Replacements in a minibinder against a Sphingomonas toxin

The target was a toxin from an unclassified Sphingomonas, possibly one domain of it.

Target sequence: MSLELKFAKRAEDDLQQIWRYSAIEWGVEQADAYITGMRARCMLLCDNPALGPERFYGRRALRRWPAGSHILYYRIEGRRVRVVRILHSAMDPRRHLS

Starting binder sequence: MSKKEEKKKLKKQYKKRKAKFEKFQREFRNAHPHLLSSEIMRPVLSSSSGSVEAIALSFYLQEKENFKNFEKNYKRKMKELDQ

Predicted structure:
Amino acid sequence: MSLELKFAKRAEDDLQQIWRYSAIEWGVEQADAYITGMRARCMLLCDNPALGPERFYGRRALRRWPAGSHILYYRIEGRRVRVVRILHSAMDPRRHLS
Amino acid sequence: MSKKEEKKKLKKQYKKRKAKFEKFQREFRNAHPHLLSSEIMRPVLSSSSGSVEAIALSFYLQEKENFKNFEKNYKRKMKELDQ
């Protein structure tokens, strides 16, 4: 049985900014497709939560998994996959996972 | 800057911003032809976290409000320059 998908508030803000940037740069249709693809990657993680390798950011342990040009940072919380942040792959996660 | 030059600058900025917003509106309407009805908006905005429809609609409504405020300020500034 698949785990429940949940986005932290900061990750929802990340999605909104990614959509906004994509819509401005490539148009609404492309922004929709990109977010749809990211959500599909999140659903794969709900089916197989341990797919992303665990990494430590200070004392915090988060799993990471690629989704397009971004990285999903998440943790497993009981029956949930909680996406904590969604950062562009070029960003330094240590500076943005505070 | 003279009043005439300032008015010309403001009109150019307004036309540019308006064209950009109208382009976004057309793209949004093309991608989401049914999302702008009042009967659909409320349930979509209340839907599950991270849905494409909720994200897109929320941004559309914010940009519409942002442009409305920009237009109101533009009209106010133009009226002040006409005094």

All structures and binding changes were computed by prediction, and none was measured.

The first mutant combined His32Tyr, Ala56Arg, Phe59Met and Glu63Leu and was predicted to bind worse than the starting design, the initial incumbent. It could not be placed reliably on the target. Originally, binder His32 hydrogen-bonded to target Asp32, while Ala56 and Phe59 in helix 3 lay against target Trp19, with Phe59 also reaching Arg20. Arginine may have been too bulky beside Trp19, but no replacement was isolated.

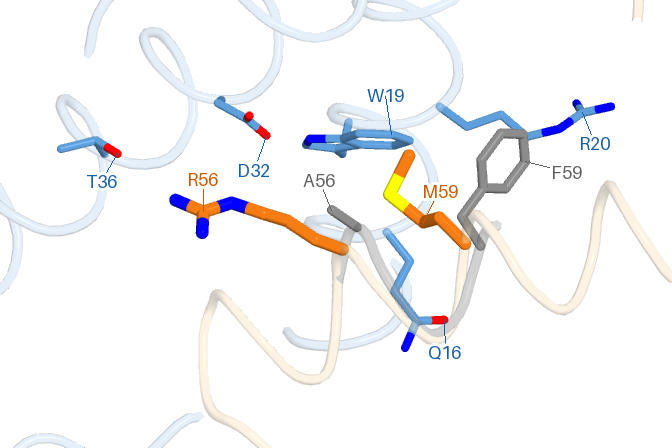
Phe59Met and Ala56Arg, overlaid on the earlier pose near target Trp19 and Arg20, with old side chains gray, new ones orange and target residues blue. Each close-up shows one of several predicted models, with close polar atoms joined by dashes; a bond that most other predictions lack is treated as absent in the text.

With Ala31Arg and Val52Leu, the modelled interface deteriorated, and the binding position became uncertain. Ala31 in helix 1 had touched target Val28, and Val52 in helix 3 had touched target Asp32 and Ile35. Both side chains grew, so crowding at either site was possible.

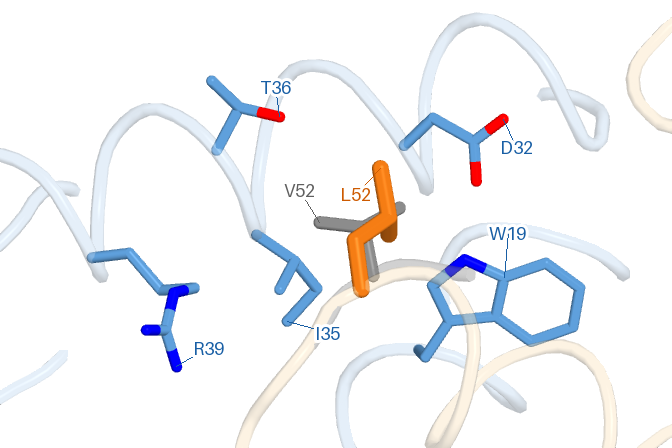
Val52Leu near target Asp32, Ile35 and Thr36.

Ala31Leu alone was also predicted to bind worse and gave no dependable complex. Since leucine should suit a nonpolar neighbour such as target Val28, the result suggested that position 31 had room for little more than alanine's methyl group.

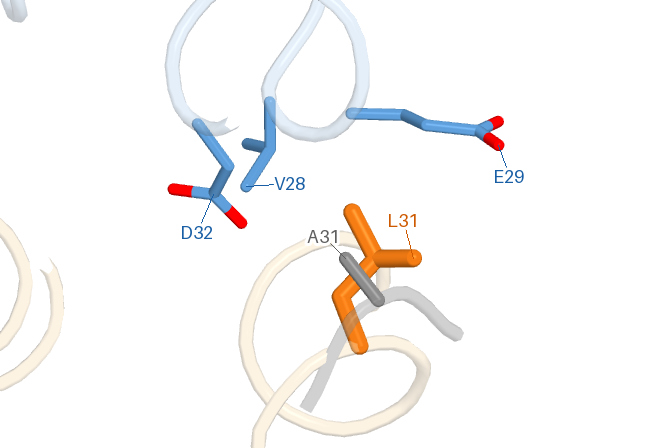
Ala31Leu beside target Val28, Glu29 and Asp32.

A mutant carrying Phe24Ala, Glu27Gly, Ala31Glu and His32Leu was predicted to bind worse, again without a reliable placement. It removed the aromatic ring that had met target Trp19 and Val28, altered the other side chains touching Val28, and eliminated the histidine that bonded to target Asp32. Any of these changes could have contributed.

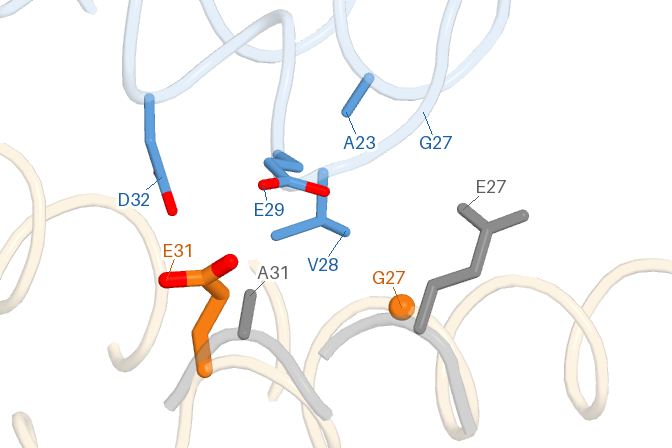
Ala31Glu and Glu27Gly, overlaid on the earlier pose near target Gly27, Val28 and Glu29.

The replacement Glu27Gln improved the modelled interface, and this mutant became the incumbent. Glutamine rested against target Val28 just as glutamate had, so the contacts did not explain the gain. A neutral amide may have been more comfortable than a charge beside that nonpolar residue.

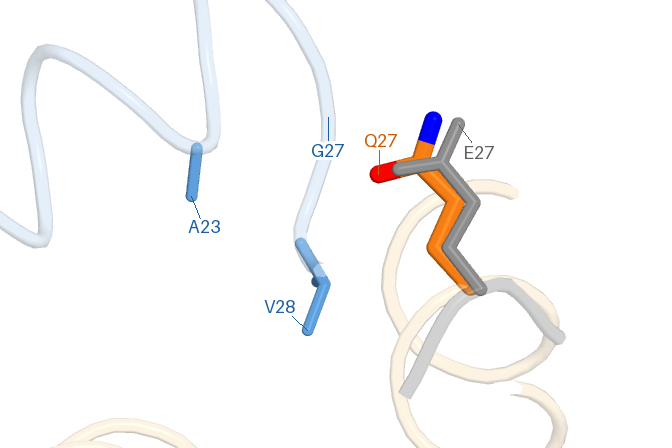
Glu27Gln near target Ala23, Gly27 and Val28.

Ser58Thr with Phe59Gly was predicted to bind far better, and both were carried forward. Thr58 reached target Gln16, whereas serine had made no persistent contact. Gly59 only grazed the Trp19 and Arg20 surface that phenylalanine had covered. Elsewhere, binder Phe24 gained contact with target Ala23, Phe28 with Trp19 and Gln62 with Arg20, although Ile55 lost Gln16. Removing the ring may have let the helices settle more closely around Trp19, but the two replacements were not separated.

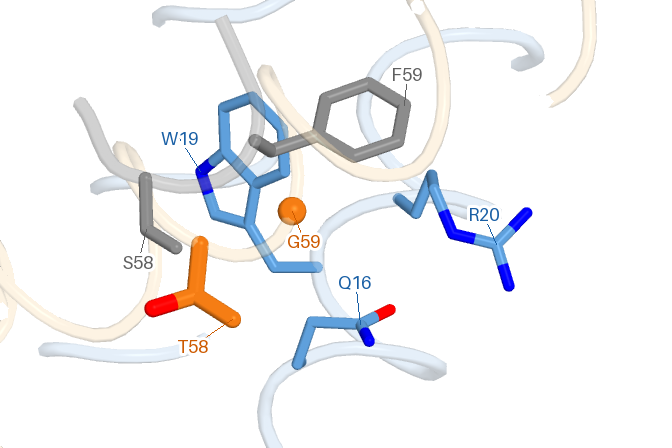
Phe59Gly and Ser58Thr facing target Gln16, Trp19 and Arg20.

Glu6Lys, Gln27Glu, Met41Gln and Gln62Glu together left predicted binding about the same, and the incumbent stayed. Positions 6 and 41 made no lasting contact with the target. Glu27 kept the hydrogen bond that Gln27 by then made to the backbone of target Val28. Glu62 added a salt bridge with target Arg20 and a hydrogen bond to Gln17, which may have offset the reversal at position 27.

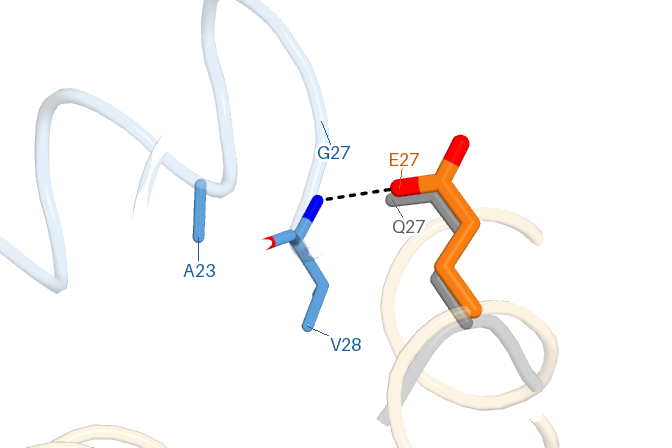
Gln27Glu near target Ala23, Gly27 and Val28.

Ser51Trp made no appreciable difference to the modelled interface and was not kept. The loop serine had only brushed target Arg39, whereas tryptophan spread across Phe7, Leu15, Ile35 and Arg39. Binder Leu45 also reached target Glu12. However, Ser49 and Gly50 lost their backbone hydrogen bonds to Arg39, while Ser48 gained one. The rearranged loop may have cancelled the benefit of covering a hydrophobic patch.

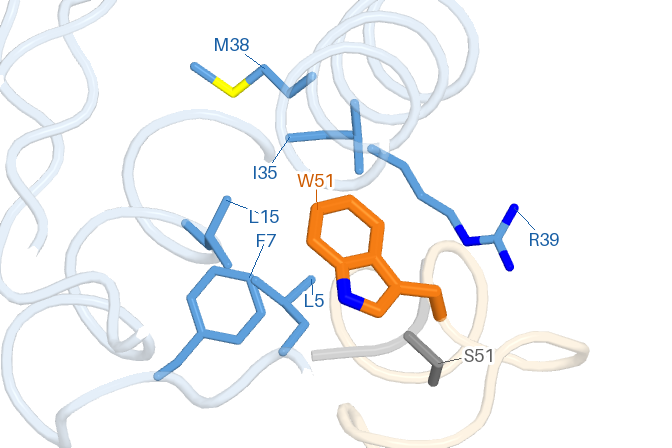
Ser51Trp among target Phe7, Leu15, Ile35 and Arg39.

The Gln27Arg mutant was predicted to bind worse. Arginine lay against target Gly27 and Val28 but lacked the hydrogen bond to the Val28 backbone. Glutamine and glutamate can both accept such a bond, whereas the arginine side chain cannot, which could explain the loss.

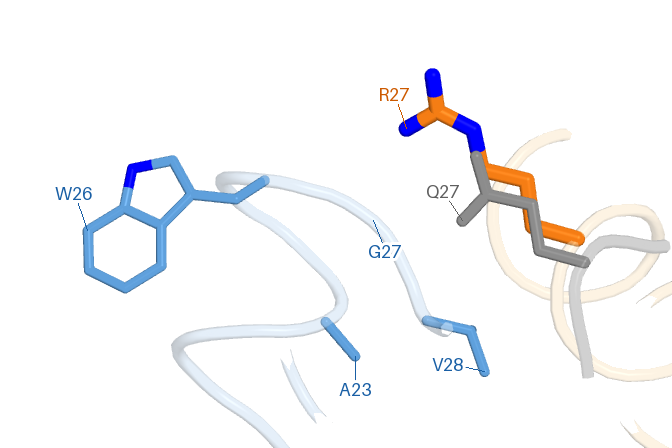
Gln27Arg near target Trp26, Gly27 and Val28.

With Phe24Trp, the modelled interface deteriorated sharply. Binder Phe24 had fitted against target Trp19, Ala23, Ile24 and Val28. Tryptophan no longer touched Val28, and binder Glu63 lost contact with target Ile24. The larger ring system apparently fitted this hydrophobic site poorly and disturbed the neighbouring helix.

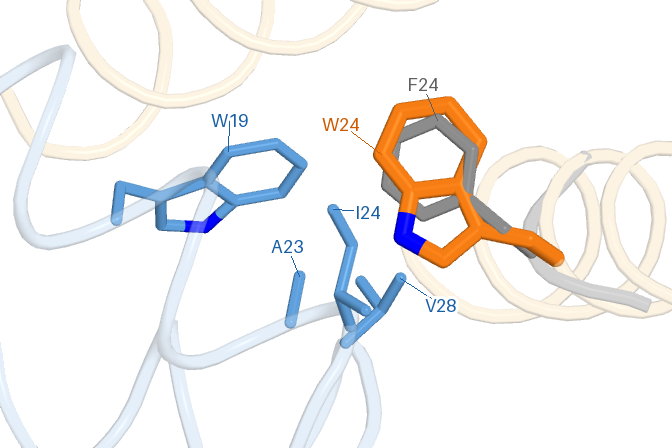
Phe24Trp against target Trp19, Ala23, Ile24 and Val28.

Pairing Ser51Trp with Met78Ile left predicted binding essentially unchanged, so neither was adopted. Position 78 stayed clear of the target. Tryptophan again covered target Phe7, Leu15, Ile35 and Arg39, and again binder Ser49 and Gly50 lost their backbone bonds to Arg39, consistent with the same trade-off.

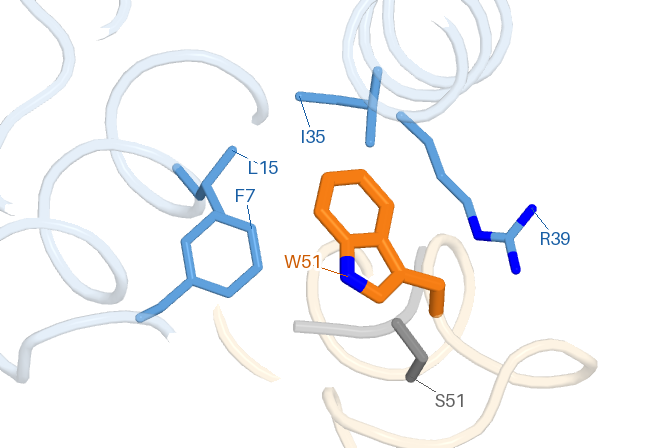
Ser51Trp beside target Phe7, Leu15, Ile35 and Arg39.

The Glu63Gln mutant was predicted to bind about as well as the incumbent, which was retained. Glutamate in helix 3 had formed a salt bridge with target Arg20 and touched Ile24. Glutamine hydrogen-bonded to Arg20 and still touched Ile24, suggesting that a polar partner of this length sufficed without the charge.

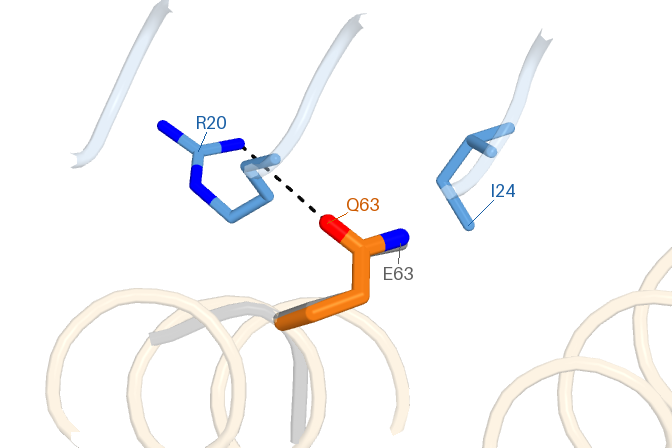
Glu63Gln with target Arg20 and Ile24.

Gly50Ala, Ser51Pro, Val52Arg and Tyr60Gln produced a mutant predicted to bind far worse. Ala50 kept the backbone bond to target Arg39 and reached Phe7, while Arg52 gave up valine's contact with Thr36 and formed a salt bridge with Asp32. Positions 51 and 60 remained marginal. These contacts did not account for so large a loss, though alanine and proline may have restricted the loop, or arginine may have been costly to bury.

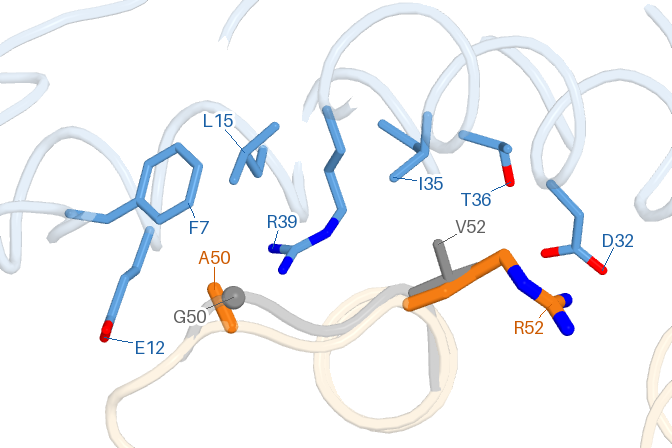
Val52Arg and Gly50Ala near target Phe7, Asp32, Thr36 and Arg39.

The modelled interface also deteriorated with Phe28Tyr, Ala56Gly, Tyr60Lys and Asn66Gln. Tyr28 preserved the contacts with target Trp19 and Val28, Lys60 leaned on Trp19, and Gln66 hydrogen-bonded to Arg20. Binder Ile55 and Gln62 gained contacts with target Gln16. Against this, Gly56 largely lost alanine's contact with Trp19, and Glu63 fitted less closely against Arg20. The missing methyl group was a plausible but unproven cause.

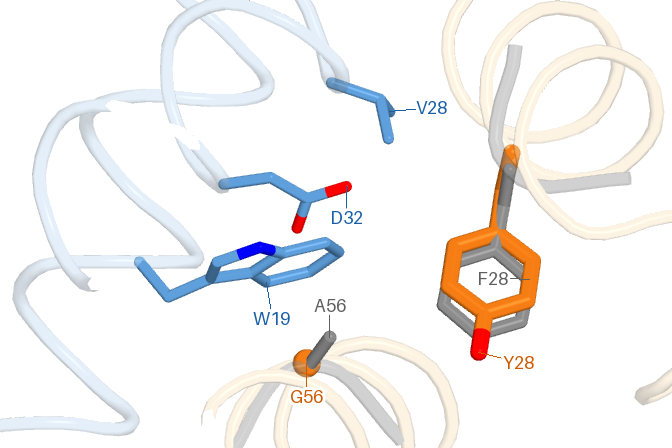
Phe28Tyr and Ala56Gly near target Trp19, Val28 and Asp32.

A mutant with Phe28Met, His32Tyr, Ser49Ala and Glu63Ala was predicted to bind worse. Met28 and Tyr32 retained their predecessors' contacts, but Ala49 lacked the backbone bond to target Arg39, and Ala63 lost both the Arg20 salt bridge and the contact with Ile24. A new salt bridge between binder Lys20 and target Glu25 apparently did not compensate.

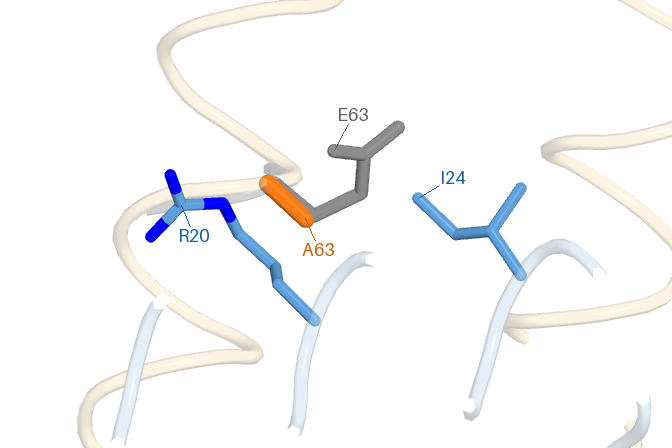
Glu63Ala beside target Arg20 and Ile24.

Ala19Lys, Pro43Ala, Val52Leu and Gln62Lys improved the modelled interface, and all four entered the incumbent. Leu52 stayed against target Asp32 and exchanged Thr36 for the more hydrophobic Ile35, while Lys62 extended along Gln16 as well as Arg20. Binder Ser49 lost its bond to Arg39, and Thr58 lost Gln16. Positions 19 and 43 were outside the interface, although alanine in place of proline may have steadied helix 2. No single replacement could be credited, but leucine's acceptance here pointed to Ala31Arg as the likelier problem in the second mutant.

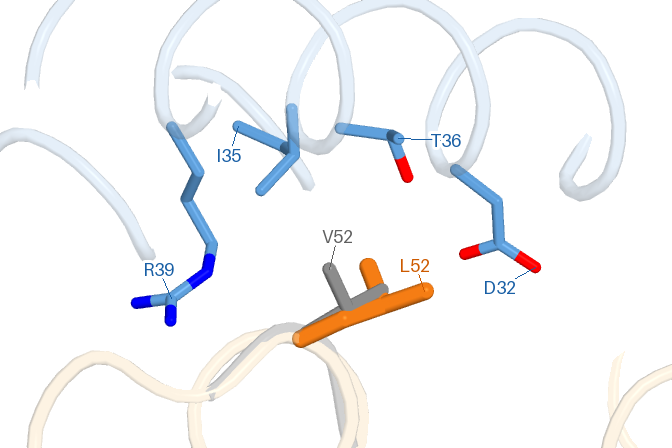
Val52Leu with target Asp32, Ile35, Thr36 and Arg39.

The combination of His32Tyr, Ser49Gly, Ser51Trp and Gly59Phe was predicted to bind far worse and yielded no trustworthy complex. His32 had bonded to target Asp32, whereas the other positions had touched the target only lightly. Because Ser51Trp had been neutral and Tyr32 had preserved that bond earlier, restoring the ring beside target Trp19 and Arg20 was the leading suspect.

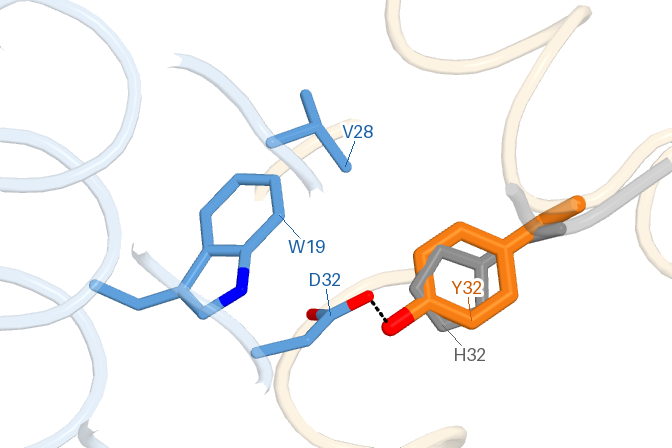
His32Tyr near target Trp19, Val28 and Asp32.

With Phe24Leu, Leu52Lys, Gly59Ala and Glu63Pro, the modelled interface deteriorated severely, leaving the binder's position unresolved. The mutant removed the ring beside target Trp19, put a charge where leucine had met Ile35, and replaced the salt-bridge partner of Arg20 with a proline likely to distort helix 3. Whether position 59 could accept alanine remained unknown.

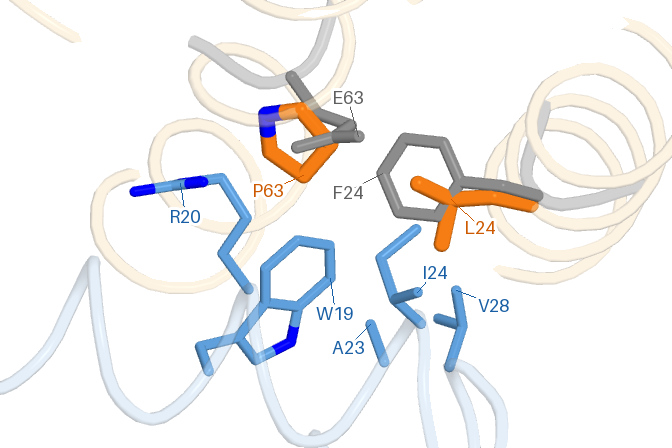
Phe24Leu and Glu63Pro, overlaid on the earlier pose near target Trp19, Arg20 and Ile24.

A mutant bearing His32Tyr, Ser49Asp, Leu52Met and Lys62Leu was predicted to bind worse. Tyr32 kept the bond to target Asp32, and Met52 added Thr36 to leucine's contacts, but binder Ile55 lost target Ile35. Asp49 no longer brushed target Glu12, possibly through charge repulsion, and Leu62 only skimmed Gln16, Gln17 and Arg20. Binder Lys20 paired with target Glu25 and Thr58 regained Gln16, apparently without making up for these losses.

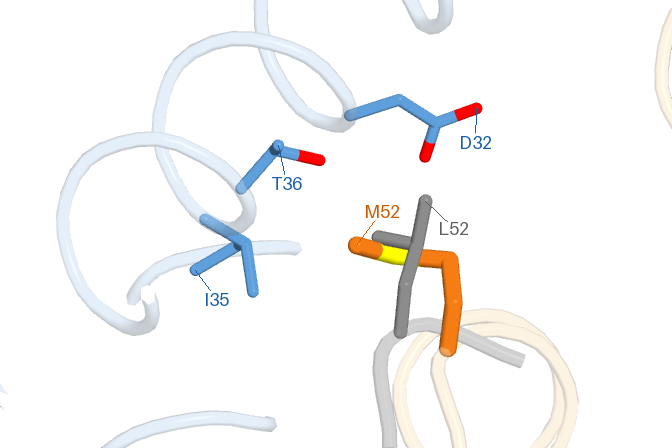
Leu52Met against target Asp32, Ile35 and Thr36.

The best design was therefore the incumbent carrying Ala19Lys, Glu27Gln, Pro43Ala, Val52Leu, Ser58Thr, Phe59Gly and Gln62Lys. It was predicted to bind far better than the starting design, and its interface was modelled with confidence.

Final binder sequence: MSKKEEKKKLKKQYKKRKKKFEKFQRQFRNAHPHLLSSEIMRAVLSSSSGSLEAIALTGYLKEKENFKNFEKNYKRKMKELDQ

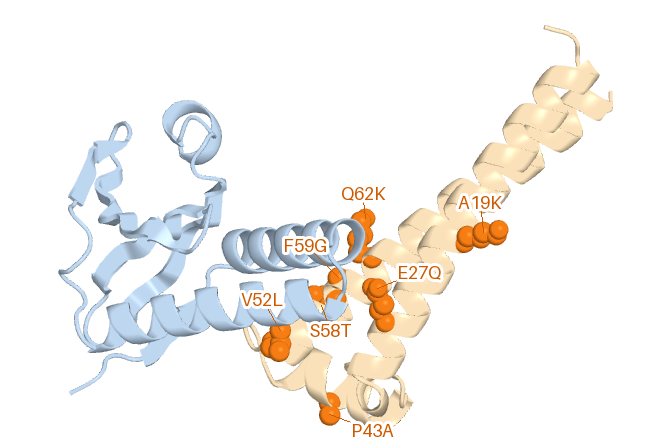
The final complex, with the target pale blue, the binder pale orange and side chains that differ from the start shown as orange spheres.

Overall, the predictions favored a close hydrophobic fit around target Trp19, supplied by binder Phe24, Phe28, Ile55 and Ala56, with glycine at position 59 apparently leaving room for it. Leu52 and Ile55 extended this surface to target Ile35, and Ile55 also reached Leu15. At the edges, the predictions favored glutamine at position 27 for the backbone of target Val28, histidine at 32 for target Asp32, and the Gly50 backbone for Arg39. Target Arg20 was served by glutamate or glutamine at 63, with the long side chain of Lys62 alongside.

The predictions most clearly disfavored tryptophan at binder position 24, arginine at 27 and leucine at 31. Larger side chains at 59, positive charge at 52, tyrosine at 32 and alanine or proline at 63 also accompanied poorer predicted binding, though only in combination with other replacements. Extra contact, such as that made by tryptophan at 51, did not in itself improve the modelled interface.